# Notebook: fitting a nanobody to an S4 domain

The target is an S4 domain-containing protein from Tissierellia; S4 domains are small folds often found in RNA-binding proteins. The binder is a nanobody of 117 residues. The chemical problem is a mixed surface: greasy side chains sit beside a cluster of positive charges and a run of small polar residues. A binder has to bury the first, offer negative charge to the second, and fit closely against the third.

All poses and all verdicts on binding come from computed structures; nothing here was measured. Each round changes the template, the best design so far, and a change is kept only if its predicted binding improves.

Target sequence: MRLDKFLKVSRIIKRRTVAKDAVVNGFIKLNGNPAKPGSEVKLGDVISFESNRGNSKFVVIGLTQKDEAYVRMANENE

Starting binder sequence: EVQLVESGGGLVQTGGSLRLSCTASGSISNFFLMGWYRQVPGTQYELVAGINSDDITNYEDSVKGRFTISRDNAKNTLYLQMNSLKPEDTGMYYCAGLELGKFGESWGQGTQVTVSS

This is the structural model for those sequences.
Amino acid sequence: MRLDKFLKVSRIIKRRTVAKDAVVNGFIKLNGNPAKPGSEVKLGDVISFESNRGNSKFVVIGLTQKDEAYVRMANENE
Amino acid sequence: EVQLVESGGGLVQTGGSLRLSCTASGSISNFFLMGWYRQVPGTQYELVAGINSDDITNYEDSVKGRFTISRDNAKNTLYLQMNSLKPEDTGMYYCAGLELGKFGESWGQGTQVTVSS
């Protein structure tokens, strides 16, 4: 699944336009690396919003509506 | 949920200036990303300018050199200084922000900017 779509369906970001812009402008990392809106999201991936003031990190645990949830919050070691 | 309220829009002639303000009902120091979006009715939202918690900014190409995004954490306010305004800058301007550790961005109700020729 594309990263920009995943951000919307997981509700990390409400609007797909905002999700795409956040990724394009380098505010989001995938597994610690810069990402593209079309980057493929896989189970176990870590999506992060990183800054000097703090991080929001999400672990991908689902890719479909059949899954219990799309993400969980990462712990400090992830 | 933090509420965002925009102000400072209005009618201005080409070449004029406006300063938009976005006041938050809580601390903006917890927002890792804030920005201004604009829309002409019937079109998609367009990112105008963004700023992260490290004060790293990004601008749409058509506004670079004319618009400046800034924030004042003590006043819980995000600003957009708009200079050398053009008719194509006309639209409804929205403030949006993403909080650390929360799902979904907050949006304001918008403030209208109209630039006459």

Residues are numbered sequentially along each chain. On the target, the greasy part includes I12, I13, V18, F27, F49, F58 and V71, the positive part R11, K14, R15 and R53, and the polar part N25, N52, G54, N55 and S56. In the starting model, binder CDR3 covers much of this: F103 lies among R11, I12, F58 and V71, while E105 reaches K14 and R15. CDR1 and CDR2 lie toward F27, F49 and the polar run.

## Round 1: I56->R

The change is I56->R in CDR2. In the template, I56 makes only slight contact with the target's F27, so a greasy side chain sits at the edge of the interface with little to bury it.

Taken on its own, I56->R is predicted to favor binding. R56 settles on no steady partner in the model, so direct contacts do not explain the gain. One possibility is that a charged side chain is more at ease than isoleucine in a spot exposed to water. R56 joins the template.

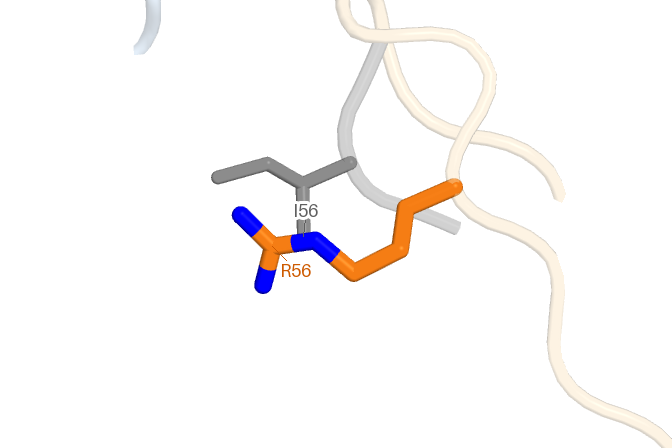
Close-up of I56->R, with no target residue near enough to be drawn; in the close-ups the old side chain is gray, the new one orange and the target's residues blue. The close-ups each come from a single predicted structure, whose polar contacts are dashed; only those that persist from model to model count as bonds in the text.

## Round 2: N58->L

The change is N58->L, also in CDR2. N58 lightly touches the target's N25, one polar side chain near another, with F27 close by.

The N58->L variant shows reduced predicted binding to the target. L58 does gain contact with N25 and F27, and the neighboring R56 now bonds to the backbone of N25 and G26. In exchange, binder L33 loses A22, and Y37 and Y45 lose T17. Extra grease here probably does not repay the disturbance around it. The template keeps N58.

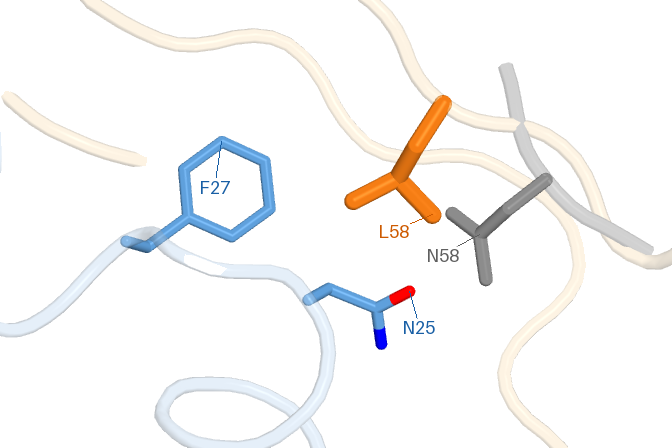
Close-up of N58->L with target residues N25 and F27.

## Round 3: L33->D

The change is L33->D in CDR1. L33 rests against A22 and F27 of the target, a nonpolar contact between nonpolar side chains.

L33->D is predicted to render the binder much less potent at binding the target. The model no longer places the binder with any confidence, so D33 has no contacts to report. The likely reason is that a negative charge is costly to bury against alanine and phenylalanine. L33 stays in the template.

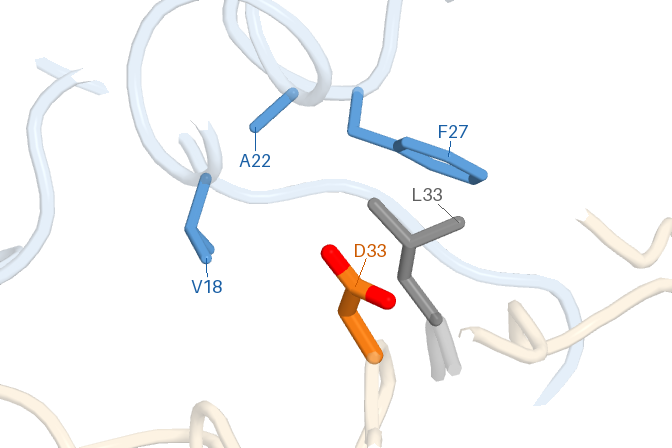
Close-up of L33->D with target residues V18, A22 and F27.

## Round 4: D54->P

The change is D54->P in CDR2. D54 lies against the target's N52, and proline would remove its negative charge and stiffen the loop.

Carrying D54->P, the binder forms a predicted interaction with the target that roughly matches that of the template. P54 touches E50 as well as N52, and R56 picks up a salt bridge with E50. Meanwhile L33 loses A22, and Y37 loses T17 and its hydrogen bond to D21. The gains and losses may simply offset each other. With no clear improvement, D54 stays.

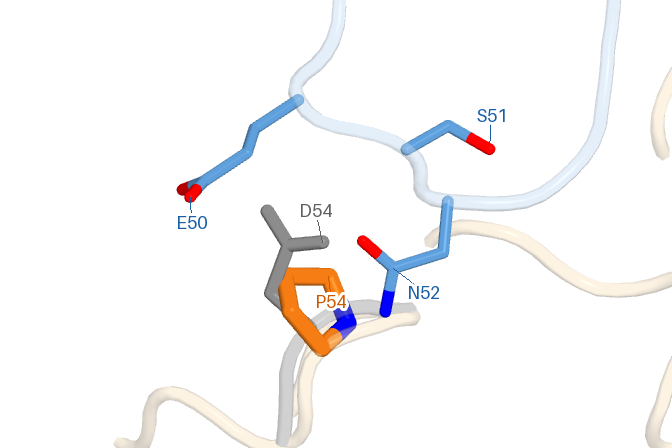
Close-up of D54->P, the old binder laid onto the new pose, with target residues E50, S51 and N52.

## Round 5: E105->D

The change is E105->D in CDR3. It keeps the negative charge but shortens the side chain by one carbon. E105 packs against I13, K14 and R15, its side chain bonds to the backbone of K14 and R15, and it forms a salt bridge with R15.

E105->D, when placed in the template, is predicted to shift binding unfavorably. The model gives no confident pose for D105. Since the charge is unchanged, the shorter reach is the likely culprit. The template keeps E105.

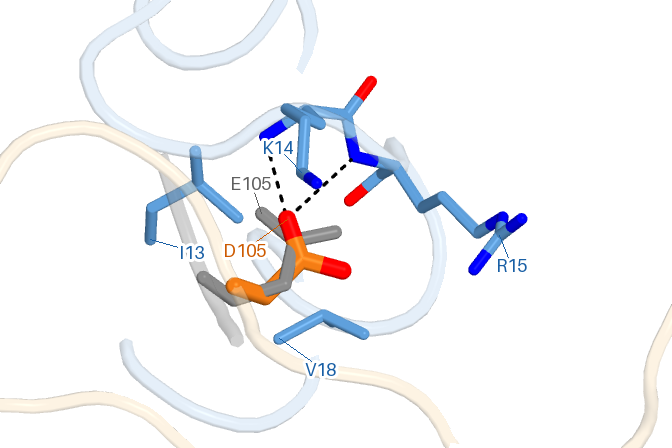
Close-up of E105->D with target residues I13, K14, R15 and V18.

## Round 6: F103->P

The change is F103->P in CDR3. F103 is the binder's large aromatic plug, in contact with R11, I12, F58 and V71 of the target.

Taken on its own, F103->P appears to disfavor binding strongly, by prediction. The binder's placement becomes uncertain, and no contacts can be read for P103. Proline is much smaller than phenylalanine and has no aromatic ring, so it probably leaves this greasy patch poorly filled. F103 remains.

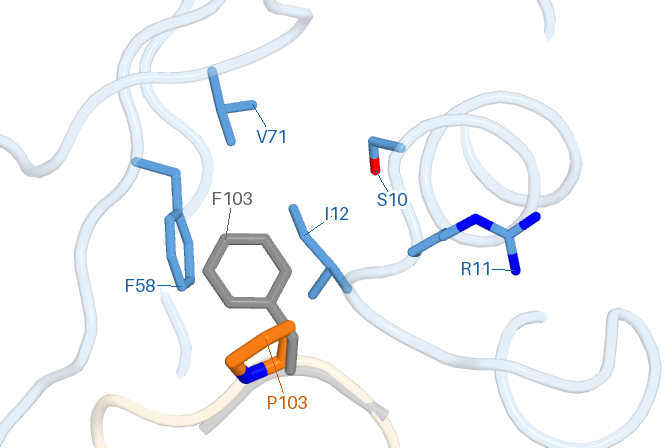
Close-up of F103->P with target residues S10, R11, I12, F58 and V71.

## Round 7: N58->G

The change is N58->G, a return to the position tried as leucine. This time the side chain is taken away rather than made greasy. N58 still only grazes N25.

The N58->G variant shows reduced predicted binding to the target. G58 makes only slight contact with N25 and F27. Elsewhere Y45 gains a hydrogen bond to R15, but L33 loses A22 and Y37 loses its bond to D21. Glycine offers no side chain to hold the spot and leaves the loop more flexible, which may be the cost. Asparagine is now preferred over both a greasy residue and none at all, and the template stands.

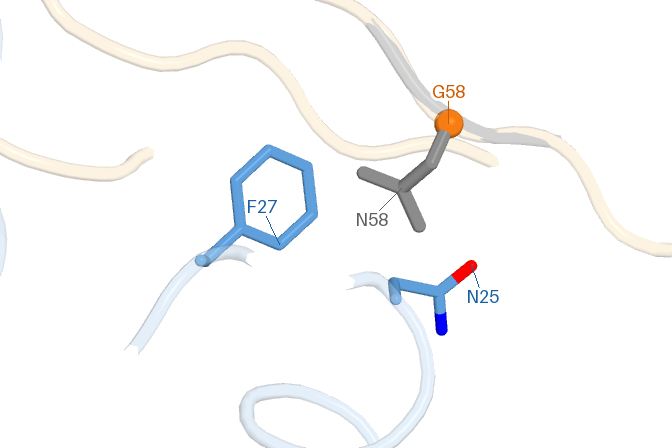
Close-up of N58->G, the old binder laid onto the new pose, with target residues N25 and F27.

## Round 8: G101->S

The change is G101->S in CDR3, which adds a small polar side chain. G101 has none of its own; its backbone hydrogen-bonds to the target's S56.

G101->S is predicted to render the binder far less potent at binding the target. The model loses its confident pose, and the bond to S56 can no longer be relied on. Even a small side chain may be too much in a place where the backbone itself meets the target. G101 stays.

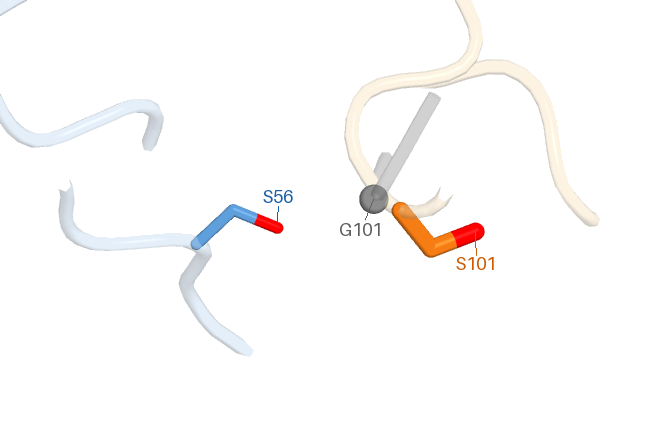
Close-up of G101->S with target residue S56.

## Round 9: D54->E

The change is D54->E, which keeps the charge and lengthens the side chain. D54 lies against the target's N52.

Carrying D54->E, the binder forms a predicted interaction with the target that is about equal to that of the template. E54 keeps the contact with N52, while Y45 loses T17 and S53 loses the target's R53. Similar chemistry giving a similar result is unsurprising. The template keeps D54.

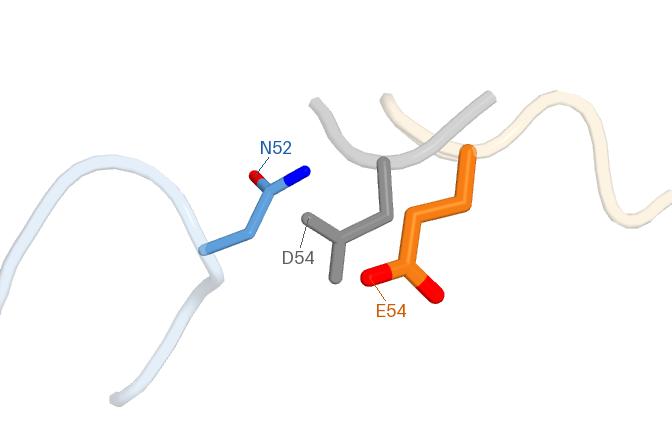
Close-up of D54->E with target residue N52.

## Round 10: N52->F

The change is N52->F in CDR2. The binder's N52 packs against F27, so phenylalanine would set one aromatic ring near another.

N52->F, when placed in the template, is predicted to shift binding unfavorably. F52 keeps F27 and adds N25, while Y45 loses T17. The added contact does not explain the decline; a bulky ring may simply fit poorly in this loop. N52 stays.

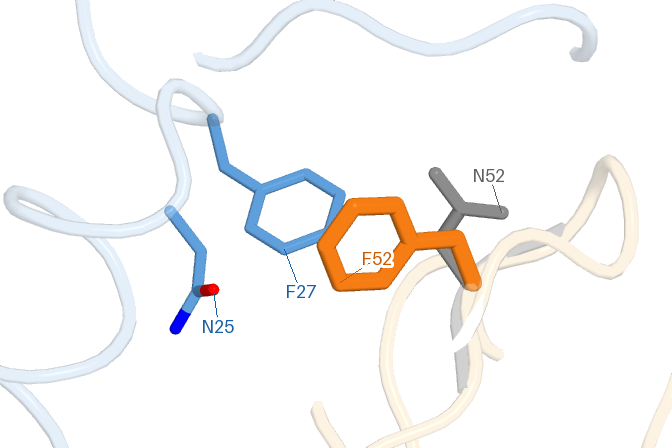
Close-up of N52->F with target residues N25 and F27.

## Round 11: L98->F

The change is L98->F in CDR3. L98 packs against I13 and V18, both greasy, and phenylalanine would be greasy too, but larger and flat.

Taken on its own, L98->F appears to disfavor binding strongly, according to the model. No confident pose survives. Because the greasy character is kept, size or shape is the likelier problem. The template keeps L98.

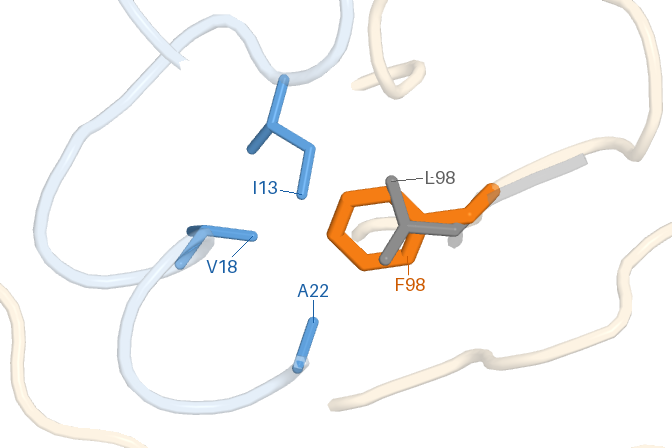
Close-up of L98->F with target residues I13, V18 and A22.

## Round 12: S53->L

The change is S53->L in CDR2. S53 hydrogen-bonds to the target's N52 and packs against its R53. Leucine gives up the hydroxyl for a larger, greasy side chain.

The S53->L variant shows improved predicted binding to the target. L53 still packs against the target's R53, and its backbone now hydrogen-bonds to that residue. Nearby, D54 regains S51 and a bond to the backbone of N52, although L98 loses V18 and E105 loses its packing on R15. Leucine probably covers more of the long arginine side chain than serine can. L53 enters the template beside R56.

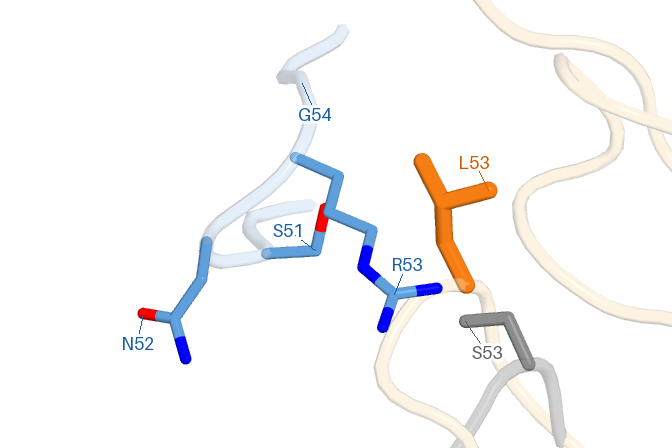
Close-up of S53->L with target residues S51, N52, R53 and G54.

## Round 13: D54->H

The change is D54->H. In the new template, D54 packs against S51 and N52 and bonds to the backbone of N52. Histidine replaces the acid with a ring.

D54->H is predicted to render the binder far less potent at binding the target. The pose is no longer confident. Loss of charge alone is a weak explanation, since proline was tolerated here, though beside S53 rather than L53. The ring's bulk may matter more. D54 stays.

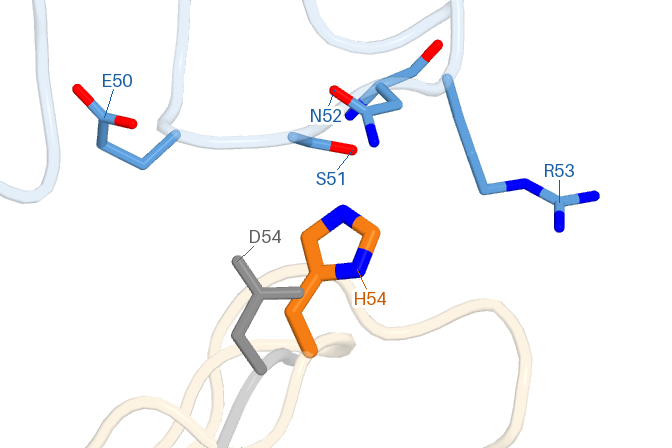
Close-up of D54->H with target residues E50, S51, N52 and R53.

## Round 14: L98->M

The change is L98->M, greasy again but longer and more flexible. L98 now packs against I13 and F49.

Carrying L98->M, the binder forms a predicted interaction with the target that is weaker than that of the template. M98 keeps both I13 and F49, and Y45 gains a hydrogen bond to R15, while L33 loses A22. The contacts at position 98 are unchanged, so they do not explain the drop; methionine's flexibility may carry a cost. L98 remains.

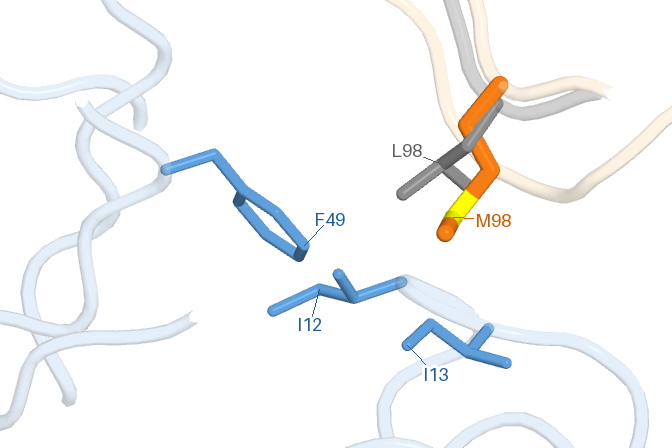
Close-up of L98->M with target residues I12, I13 and F49.

## Round 15: L53->R

The change is L53->R, testing a long charged side chain where leucine now sits. L53 packs against the target's R53 and bonds to it through its own backbone.

L53->R, when placed in the template, is predicted to shift binding unfavorably. The binder's R53 still packs against the target's R53, and its side chain bonds to that residue's backbone, but L100 loses G54 and N55. Two positive charges side by side probably repel each other. The template keeps L53.

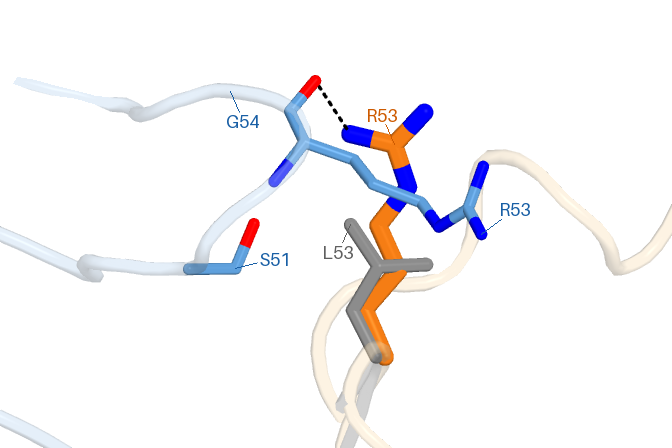
Close-up of L53->R with target residues S51, R53 and G54.

## Round 16: G101->E

The change is G101->E, placing a longer, negatively charged side chain where serine was tried. G101 still meets S56 through its backbone.

Taken on its own, G101->E appears to disfavor binding strongly, again by prediction. As with serine, the confident pose is lost. The shared feature is an added side chain, which suggests that room is the issue more than charge. G101 stays.

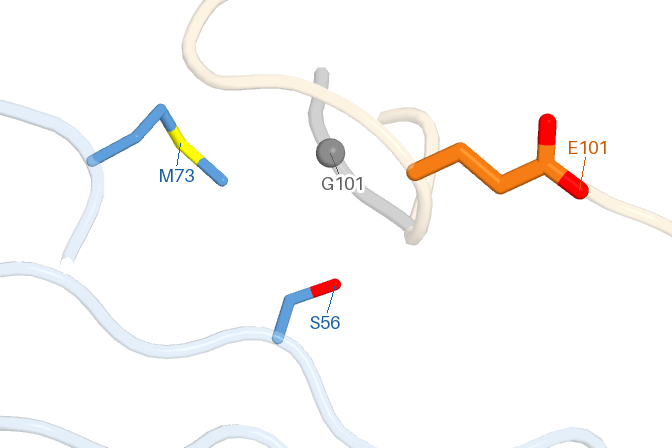
Close-up of G101->E with target residues S56 and M73.

## Round 17: L98->I

The change is L98->I, which keeps the size and greasiness of leucine but moves the branch closer to the backbone. L98 packs against I13 and F49.

The L98->I variant shows improved predicted binding to the target. I98 touches the same two residues. Nearby, E105 gains a salt bridge with R15 but gives up its backbone bond to K14 and its contact with V18. The better result may come from a shape that suits this pocket, though the contacts at position 98 cannot show it. I98 joins R56 and L53 in the template.

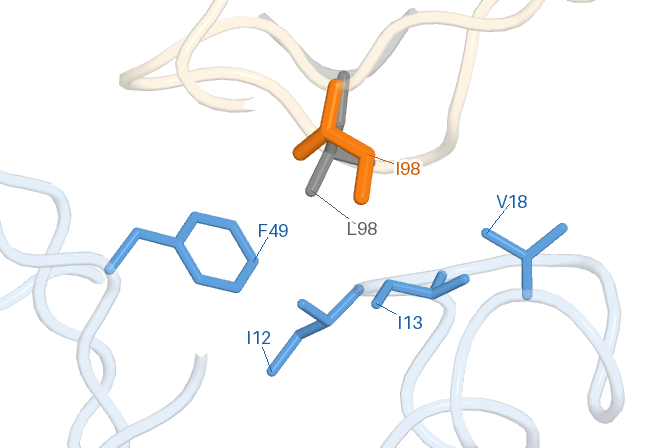
Close-up of L98->I with target residues I12, I13, V18 and F49.

## Round 18: G101->Y

The change is G101->Y, a large aromatic side chain that can also hydrogen-bond. G101 still offers only its backbone bond to S56.

G101->Y is predicted to render the binder far less potent at binding the target. Here the model does show contacts: Y101 keeps the backbone bond to S56, packs against N55 and S56, and bonds to the backbone of N55. More contacts accompany a much worse prediction, so the contact list does not explain it. Strain from fitting in the bulk is one possibility. G101 stays.

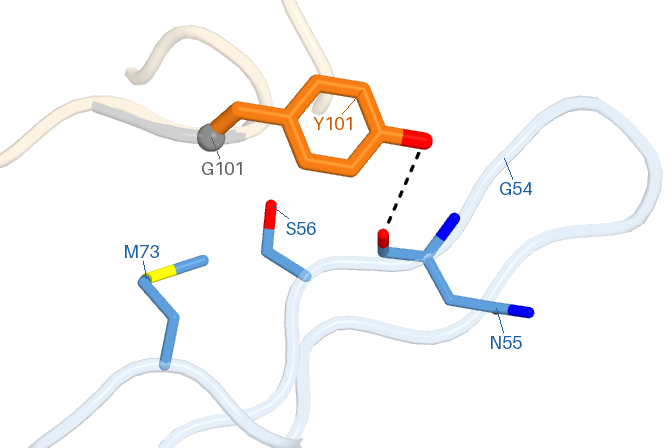
Close-up of G101->Y with target residues G54, N55, S56 and M73.

## Round 19: R56->Y

The change is R56->Y, returning to the position of the first round. R56 only grazes F27, and tyrosine would offer that ring an aromatic neighbor.

Carrying R56->Y, the binder forms a predicted interaction with the target that is weaker than that of the template. Y56 also only grazes F27, so the hoped-for aromatic contact does not develop. Losing a charged side chain at an exposed edge may account for the drop. R56 stays.

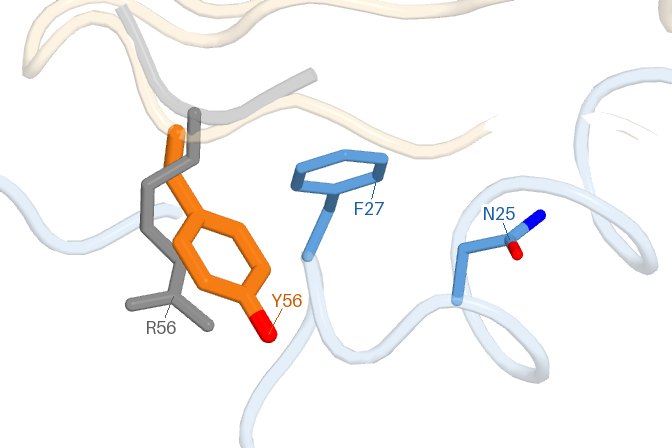
Close-up of R56->Y with target residues N25 and F27.

## The final template

The overall best is the template from round 17, which carries I56->R, S53->L and L98->I. Its binding is predicted to be far better than that of the starting design, and its modelled interface is confident.

Final binder sequence: EVQLVESGGGLVQTGGSLRLSCTASGSISNFFLMGWYRQVPGTQYELVAGINLDDRTNYEDSVKGRFTISRDNAKNTLYLQMNSLKPEDTGMYYCAGIELGKFGESWGQGTQVTVSS

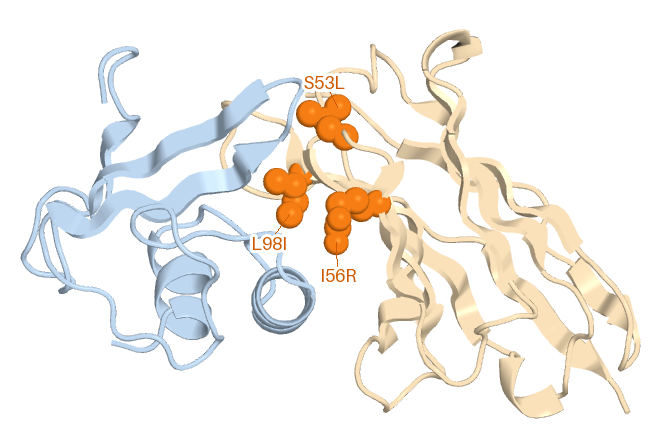
The whole final complex, target pale blue and binder pale orange, with the side chains that differ from the start as orange spheres.

## What this target wants from a binder

The predictions favor a binder anchored by CDR3. Position 103 calls for a large aromatic side chain among R11, I12, F58 and V71; proline fails there. Position 105 calls for glutamate, long enough to reach K14 and R15, since aspartate has the charge but not the length. Position 101 should stay glycine: serine, glutamate and tyrosine are all predicted to be far worse. Position 98, against I13 and F49, favors a compact, branched, greasy residue, with isoleucine ahead of leucine, methionine weaker and phenylalanine much weaker.

In CDR1, position 33 needs to be nonpolar against A22 and F27, and a buried acid should be avoided. In CDR2, leucine at position 53 is predicted to suit the target's R53 better than serine or a second arginine. Position 56 favors arginine over isoleucine and tyrosine, though its contacts do not say why. Asparagine is the best choice tried at positions 52 and 58. Position 54 accepts aspartate, glutamate or proline, with proline and glutamate tested only beside S53, but not histidine.

The broader lesson is that added contact is no guarantee of better predicted binding. At positions 52, 58 and 101, larger side chains touch more of the target and still do worse. Here, fit appears to matter as much as coverage.